The target was the 8 protein, with the sequence: MTFGEMAGYTKRFHEIMQLDDQQLRSERLGNLMSDMEVRYQIPIFNKADFNQKNPHVFYLYRAVSQARSL

The starting nanobody, numbered sequentially along its chain, was: QVQLQESGGGLVQTGGSLRLSCKASGRTSSILSMAWSRQAPGKQREFVASIWPRLGLTYYSGSVKGRFTVSRDNAKETVYLQMNDLKPEDSAVYYCAADRDDDGYYSGDFYIYWGRGTQVTVSS

In silico complex, binder last:
């Protein structure tokens, strides 16, 4: 993940978290997760190796996923 | 297993301040984030504030932005919610939540721990 990519995804996350509608917020966070999955080829299985090699992707993707439960 | 204990709730007058604490215990290593939510009687639980220290990110709901501040102790086992300029609509049970990495193994499995809550009542 480059600095520019990190900044772009973080900006989307910030904008989504400003939404008051909880259902819309969750849907937009889901879309952000899907975009990251495609962009970084986030694996379905054996995630530990990917996550250890891609810590910034891991932390941001997990933050977005957790935010859907908030 | 992680257990979360909220404290600092109580009765306060409109315009007043409270500071909530959430202490994590048990297997607290690799806690990645902590958050506050609240629920008033007959209402859905709503997001209040969250902190992701490794990302340098904090977020606030529109209803509390500018009045509430979330922070984390250097020990990383306690999160705080400083609530200023309190209003009657802030009255609710406040819940702490935590997300942790599987003891640093980067498994990616999600497990959110919730506290039992602390009551905040703001009188007019």
């Amino acid at each position: 993940m480059t600095f520019g990519e990190m900044a772009g995804y973080t900006k989307r996350f910030h904008e989504i978290m400003q939404l008051d509608d909880q259902q819309l917020r969750s849907e937009r966070l889901g879309n952000l997760m899907s975009d990251m999955e495609v962009r970084y080829q986030i694996p379905i299985f054996n995630k530990a190796d990917f996550n250890q090699k891609n810590p910034h992707v891991f932390y941001l993707y997990r933050a977005v996923s957790q935010a859907r439960s908030l | 297993q992680v257990q979360l204990q909220e404290s600092g709730g109580g009765l306060v007058q409109t315009g007043g301040s409270l500071r909530l604490s959430c202490k994590a215990s048990g297997r607290t290593s690799s806690i990645l984030s902590m958050a506050w939510s609240r629920q008033a009687p007959g209402k859905q639980r709503e997001f209040v504030a969250s902190i992701w220290p490794r990302l340098g990110l904090t977020y606030y709901s529109g209803s509390v932005k500018g009045r509430f501040t979330v922070s984390r102790d250097n020990a990383k086992e306690t999160v705080y919610l400083q609530m200023n300029d309190l209003k009657p609509e802030d009255s609710a049970v406040y819940y702490c939540a935590a997300d942790r990495d599987d003891d640093g193994y980067y498994s990616g499995d999600f497990y959110i721990y919730w506290g039992r809550g602390t009551q905040v009542t703001v009188s007019s």

Nothing was measured in the laboratory, and all structures and outcomes described here are computational predictions.

## Variant 1

S33A and Y59R were introduced together. Binder Ser33, in CDR1, had hydrogen-bonded to target Gln66, while binder Tyr59, in CDR2, had rested on target Phe13, His14 and Met17. The mutant was predicted to bind far less avidly than the incumbent, then the starting design. No reliable complex emerged. Losing the serine hydroxyl or putting a charge on a largely nonpolar patch could each have been responsible.

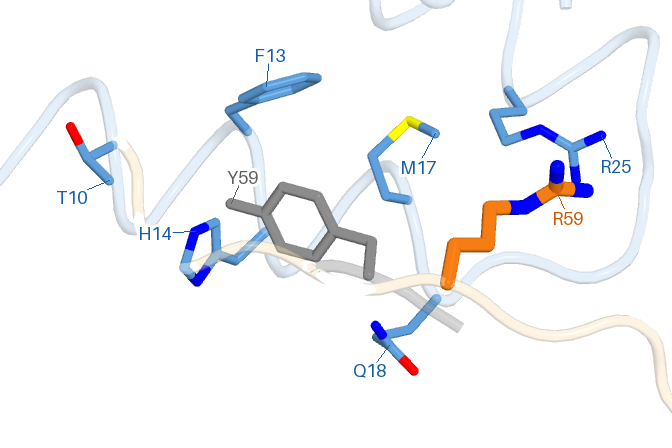
Y59R is shown near target Phe13, His14 and Met17, with the old side chain gray, the new one orange and target residues blue. Throughout, dashed lines are the polar contacts of just the one model drawn; the discussion ignores those that don't recur across predictions.

## Variant 2

Y59F removed the hydroxyl from binder Tyr59, which had also hydrogen-bonded to the target His14 backbone. Compared with the incumbent, the swap produced tighter predicted binding and was carried forward. Phe59 kept the contacts with target Phe13, His14 and Met17. Binder Thr58 gained a backbone hydrogen bond to His14, and binder Gly62 and Lys65 reached target Gln18, although binder Trp52 lost its bond to target Gln66. A purely nonpolar ring probably settled more comfortably against this helical surface.

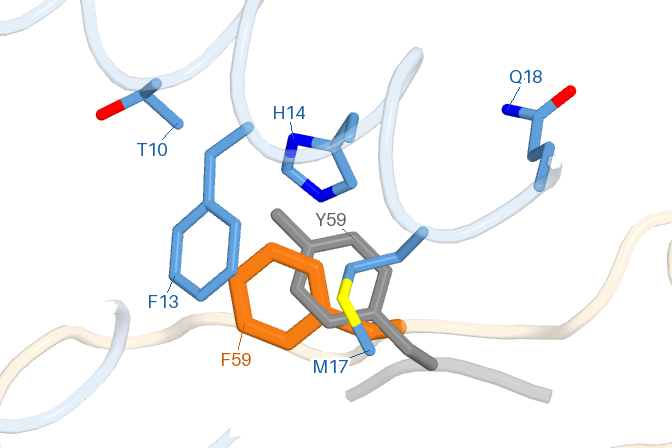
Y59F is shown beside target Phe13, His14, Met17 and Gln18.

## Variant 3

D99R reversed the charge of binder Asp99, a CDR3 residue that had formed a salt bridge with target Arg62 and touched Gln66. Following the swap, the target was expected to be bound far worse than by the incumbent. The binder could no longer be placed with confidence, plausibly because an attractive ion pair had given way to two repelling arginines.

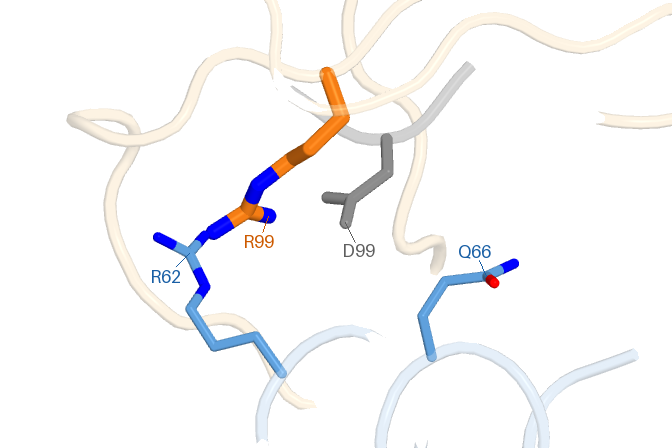
D99R is shown with target Arg62 and Gln66.

## Variant 4

A35M and L55M lengthened two binder side chains. Ala35 in CDR1 had touched target Leu70, and Leu55 in CDR2 had lain against target Tyr59 and Leu60. The mutant was predicted to bind less avidly than the incumbent. Both methionines kept those partners, and Met35 added target Gln66, but binder residues 57 to 59 lost contacts with target Thr10, His14 and Met17. Extra length at either site may have nudged CDR2 out of position.

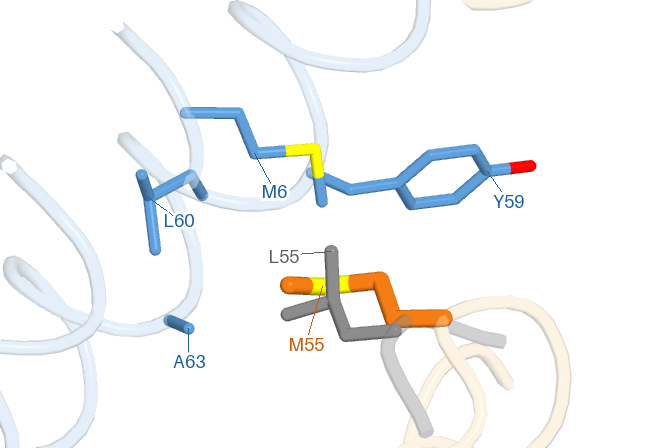
L55M is shown among target Met6, Tyr59, Leu60 and Ala63.

## Variant 5

R54Y replaced binder Arg54 in CDR2, which had leaned on target Tyr59 and hydrogen-bonded to it. Relative to the incumbent, the swap gave looser modelled binding. Tyr54 found no lasting partner on the target, suggesting that a rigid ring could not follow the path of the long, flexible arginine.

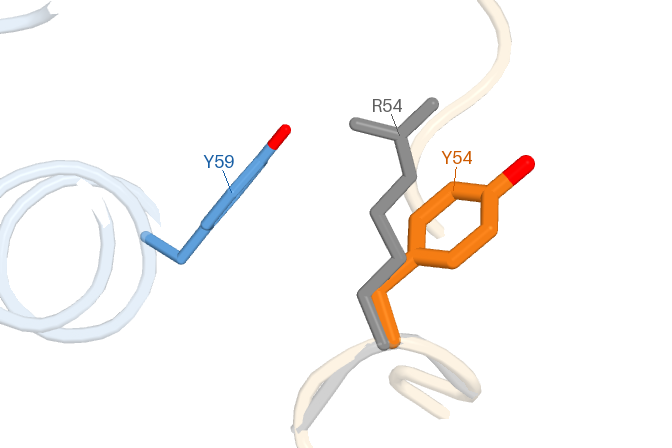
R54Y is shown next to target Tyr59.

## Variant 6

L55D and F110E placed acids at two hydrophobic binder positions. Leu55 had contacted target Tyr59 and Leu60, and Phe110 in CDR3 had lain along target Arg62 and Gln66. After these swaps, the target was predicted to be bound far worse than by the incumbent. Asp55 retained only target Tyr59, while Glu110 stayed against Arg62 and hydrogen-bonded to target Ser65. The cost of stripping water from a carboxylate near nonpolar residues was a likely factor, though neither swap was tested alone.

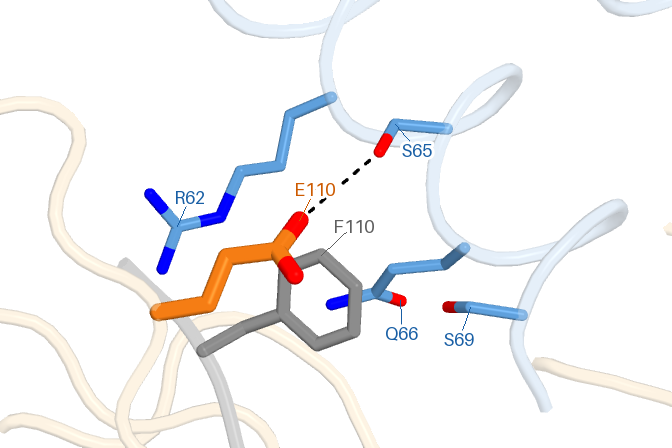
F110E is shown with target Arg62, Ser65, Gln66 and Ser69.

## Variant 7

S107I altered binder Ser107 in CDR3, which had only grazed target Lys47 and Asn51. The mutant was expected to bind less avidly than the incumbent. Ile107 merely brushed Lys47, and so small a change in contacts did not explain the result. A branched hydrophobic residue may have been ill suited to this polar edge.

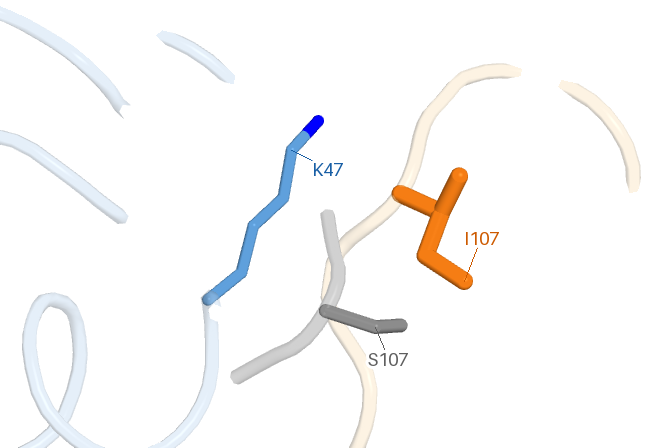
S107I is shown near target Lys47, with the old binder laid onto the new pose.

## Variant 8

W52Y and L55T shrank two CDR2 side chains. Binder Trp52 had pressed against target Arg62, Ala63 and Gln66, and binder Leu55 against target Tyr59 and Leu60. Compared with the incumbent, the pair produced tighter predicted binding, and both swaps were kept. Tyr52 touched Ala63 and hydrogen-bonded to Gln66, whereas Thr55 scarcely reached target Tyr59. Binder framework residues Ser37 and Arg45 gained hydrogen bonds to the backbone of target Leu70 and Ser69, respectively. Less bulk in CDR2 may have let the nanobody sit closer, but the credit could not be divided.

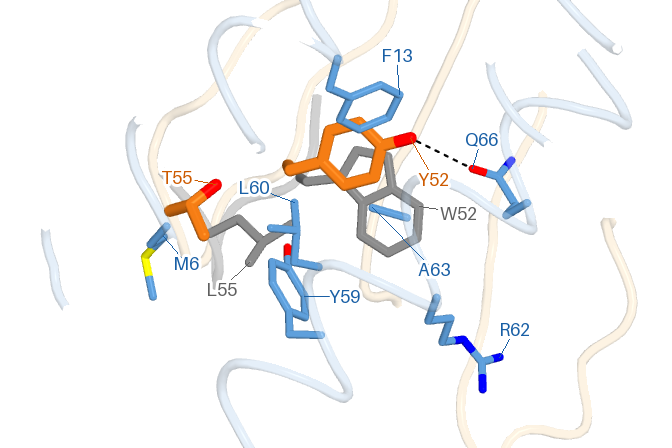
W52Y and L55T are shown with target Tyr59, Leu60, Ala63 and Gln66.

## Variant 9

Y52F was combined with D109Y. Binder Tyr52 had touched target Ala63 and hydrogen-bonded to Gln66, and binder Asp109 in CDR3 had made a backbone hydrogen bond to target Arg62. Following these swaps, the target was expected to be bound worse than by the incumbent. Phe52 contacted target Tyr59, Arg62 and Ala63 but could not bond to Gln66, and Tyr109 had no stable partner. Either lost bond, or the removal of a negative charge near Arg62, might have mattered.

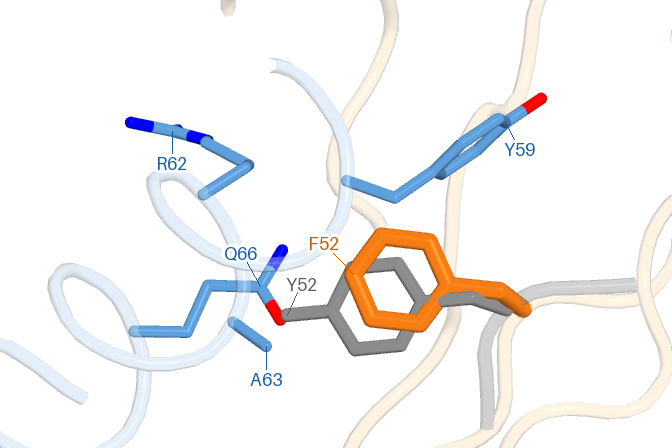
Y52F is shown with target Tyr59, Arg62, Ala63 and Gln66, with the old binder laid onto the new pose.

## Variant 10

Y52W and F59Y restored two starting residues. Binder Tyr52 had engaged target Ala63 and Gln66, and binder Phe59 had covered target Phe13, His14 and Met17. The mutant was predicted to bind less avidly than the incumbent. Trp52 spread across target Tyr59, Arg62, Ala63 and Gln66, while binder Tyr59 exchanged Met17 for Ala63. Binder Leu57 lost target Thr10, and binder Thr58 lost its bond to His14. The larger side chains may have displaced their neighbors.

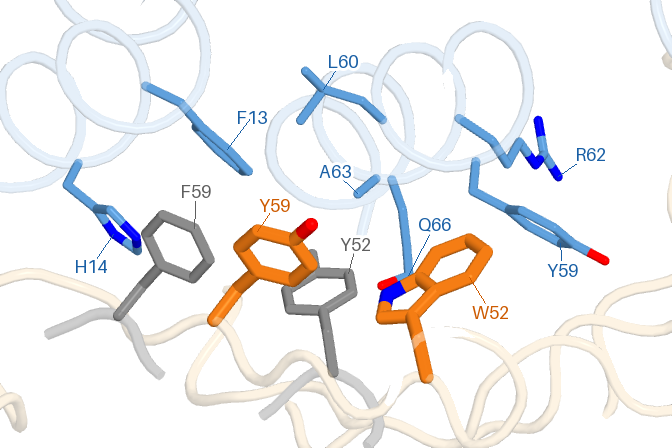
Y52W and F59Y are shown with target Phe13, His14, Arg62, Ala63 and Gln66.

## Variant 11

R54I was paired with F59Y. Binder Arg54 had rested on target Tyr59, and binder Phe59 on target Phe13, His14 and Met17. Against the incumbent, the pair gave looser computed binding. Both new residues kept the same partners, so the contacts offered no explanation. The result agreed with the preference for phenylalanine in variant 2, although Ile54 may also have contributed.

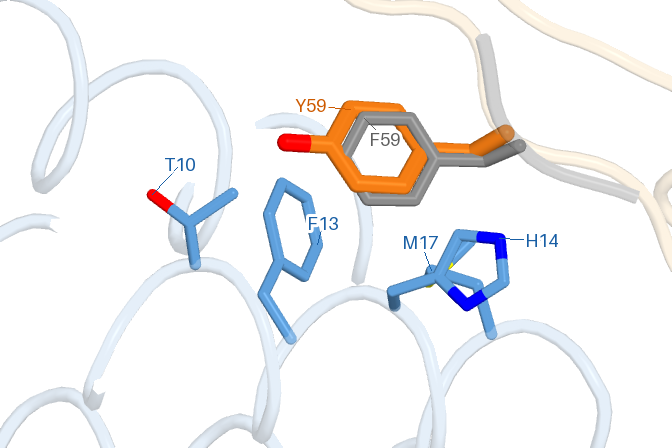
F59Y is shown beside target Thr10, Phe13, His14 and Met17.

## Variant 12

R54M and I112V changed binder Arg54, which had lain against target Tyr59, and binder Ile112 in CDR3, which had touched target Gln66 and Ser69. After these swaps, the target was predicted to be bound far worse than by the incumbent. No dependable binding arrangement was found. One swap removed a positive charge and the other a methyl group, and their effects could not be separated.

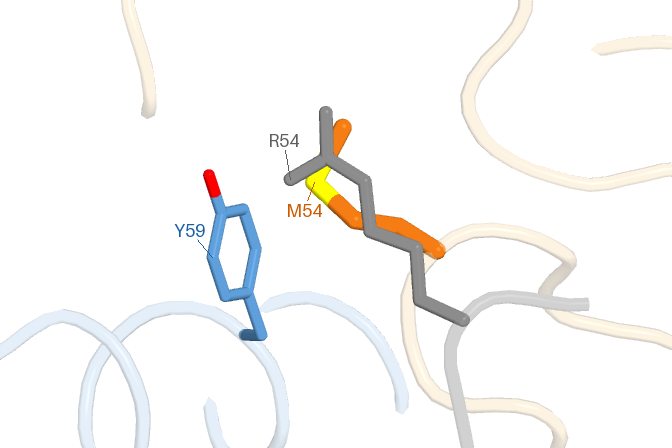
R54M is shown next to target Tyr59.

## Variant 13

Y106N replaced binder Tyr106 in CDR3, which had contacted target Asn51, Gln52 and Phe58 and made a backbone hydrogen bond to Asn51. The mutant was expected to bind about as avidly as the incumbent and was not adopted. Asn106 touched only target Ala48, but the neighboring binder Tyr105 came to rest on Phe58. That second ring may have compensated for the missing one.

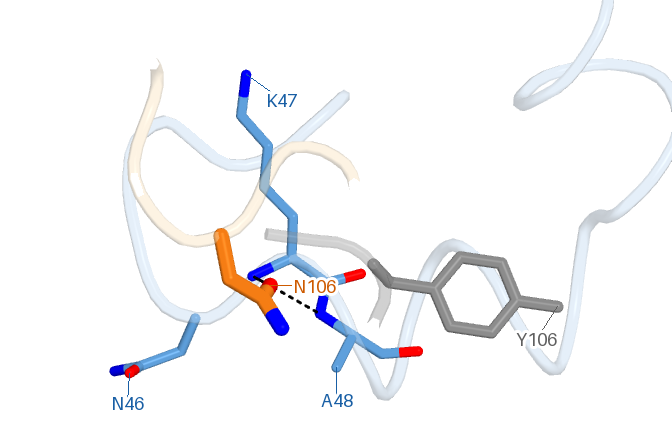
Y106N is shown near target Asn46, Lys47 and Ala48, with the old binder laid onto the new pose.

## Variant 14

L32R was combined with Y52W. Binder Leu32 in CDR1 had sat against target Tyr59 and Arg62, and binder Tyr52 had engaged target Ala63 and Gln66. Compared with the incumbent, the pair produced far looser predicted binding. The modelled complex was too uncertain to interpret. Earlier designs had docked with Trp52, so repulsion between binder Arg32 and target Arg62 was a plausible, though unproven, cause.

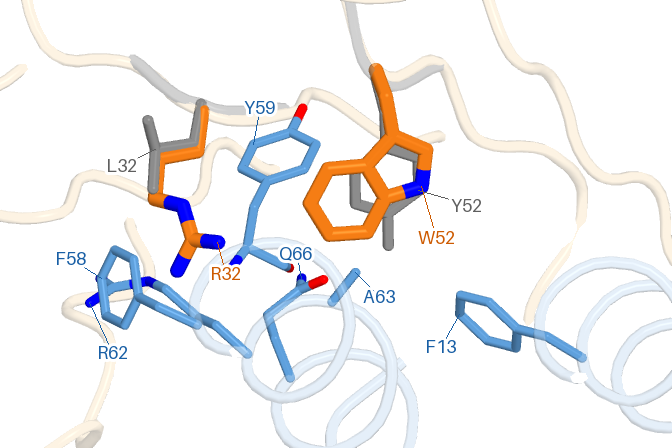
Y52W and L32R are shown with target Phe58, Tyr59, Arg62 and Gln66, with the variant laid onto the earlier design's pose.

## Variant 15

Y52L and T55L put leucine at two CDR2 positions. Binder Tyr52 had touched target Ala63 and hydrogen-bonded to Gln66, while binder Thr55 had only skimmed target Tyr59. Following these swaps, the target was predicted to be bound better than by the incumbent, and both were carried forward. Leu52 kept the Ala63 contact, and Leu55 nestled among target Met6, His56, Tyr59 and Leu60.

This design differed from variant 2 only in having leucine rather than tryptophan at position 52, which accounted for its predicted advantage over that earlier design. The smaller residue probably allowed Leu55 to reach further into its mostly hydrophobic site.

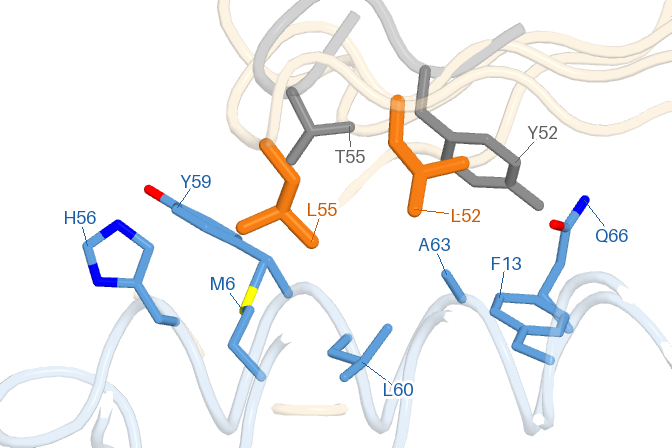
Y52L and T55L are shown with target Met6, His56, Tyr59, Leu60 and Ala63.

## Variant 16

R54K exchanged binder Arg54, which had both touched and hydrogen-bonded to target Tyr59, for another basic residue. The mutant was expected to bind much as the incumbent did, and arginine was retained. Lys54 stayed against target Tyr59 without the hydrogen bond. A long, positively charged side chain therefore seemed to matter more than that bond.

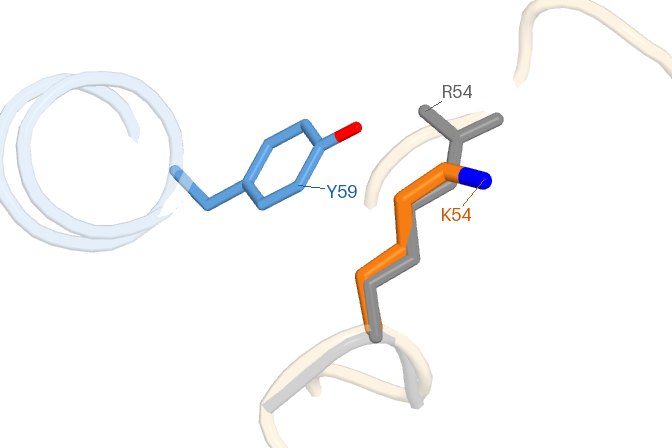
R54K is shown next to target Tyr59.

## Variant 17

R54K was combined with F110Y. Binder Arg54 had engaged target Tyr59, and binder Phe110 had rested on target Arg62. Relative to the incumbent, the pair gave roughly equivalent predicted binding and was not adopted. Lys54 behaved as before, while Tyr110 touched Arg62 and Gln66 and hydrogen-bonded to target Ser65. Since R54K alone had been neutral, the added hydroxyl apparently brought little, perhaps because its bond only replaced one to water.

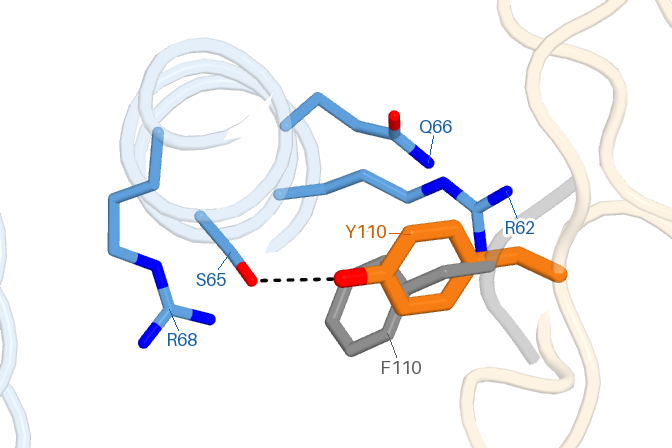
F110Y is shown with target Arg62, Ser65, Gln66 and Arg68.

## Final design and interface preferences

The best design overall was variant 15, which carried W52L and Y59F relative to the start. It was predicted to bind far better than the starting nanobody, through a confidently modelled interface.

Its sequence was: QVQLQESGGGLVQTGGSLRLSCKASGRTSSILSMAWSRQAPGKQREFVASILPRLGLTFYSGSVKGRFTVSRDNAKETVYLQMNDLKPEDSAVYYCAADRDDDGYYSGDFYIYWGRGTQVTVSS

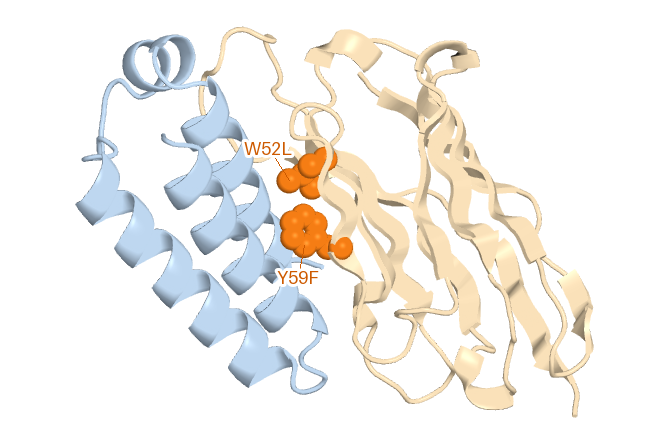
The final complex is shown with the target pale blue, the binder pale orange and the side chains that differ from the start as orange spheres.

The predictions favored well-fitted nonpolar side chains in CDR2: phenylalanine at binder position 59 over target Phe13, His14 and Met17, a compact leucine at 52 against target Ala63, and leucine at 55 among target Met6, His56, Tyr59 and Leu60. Position 54 was best served by arginine or lysine alongside target Tyr59.

Around target Arg62, the favored designs kept the salt bridge from binder Asp99, with Leu32 and an aromatic residue at 110 nearby. Binder Ile112 lay against target Gln66, and framework residues held target Ser69 and Leu70. Binder position 106 tolerated asparagine despite the tyrosine's broad contacts.

The predictions argued against arginine at binder position 99, tyrosine at 54, isoleucine at 107 and, relative to the final residues, tryptophan at 52 and tyrosine at 59. Charges at positions 32, 55, 59 and 110 were also disfavored, though only in paired swaps. Across the series, fit and charge complementarity appeared to count for more than added bulk or extra hydrogen bonds.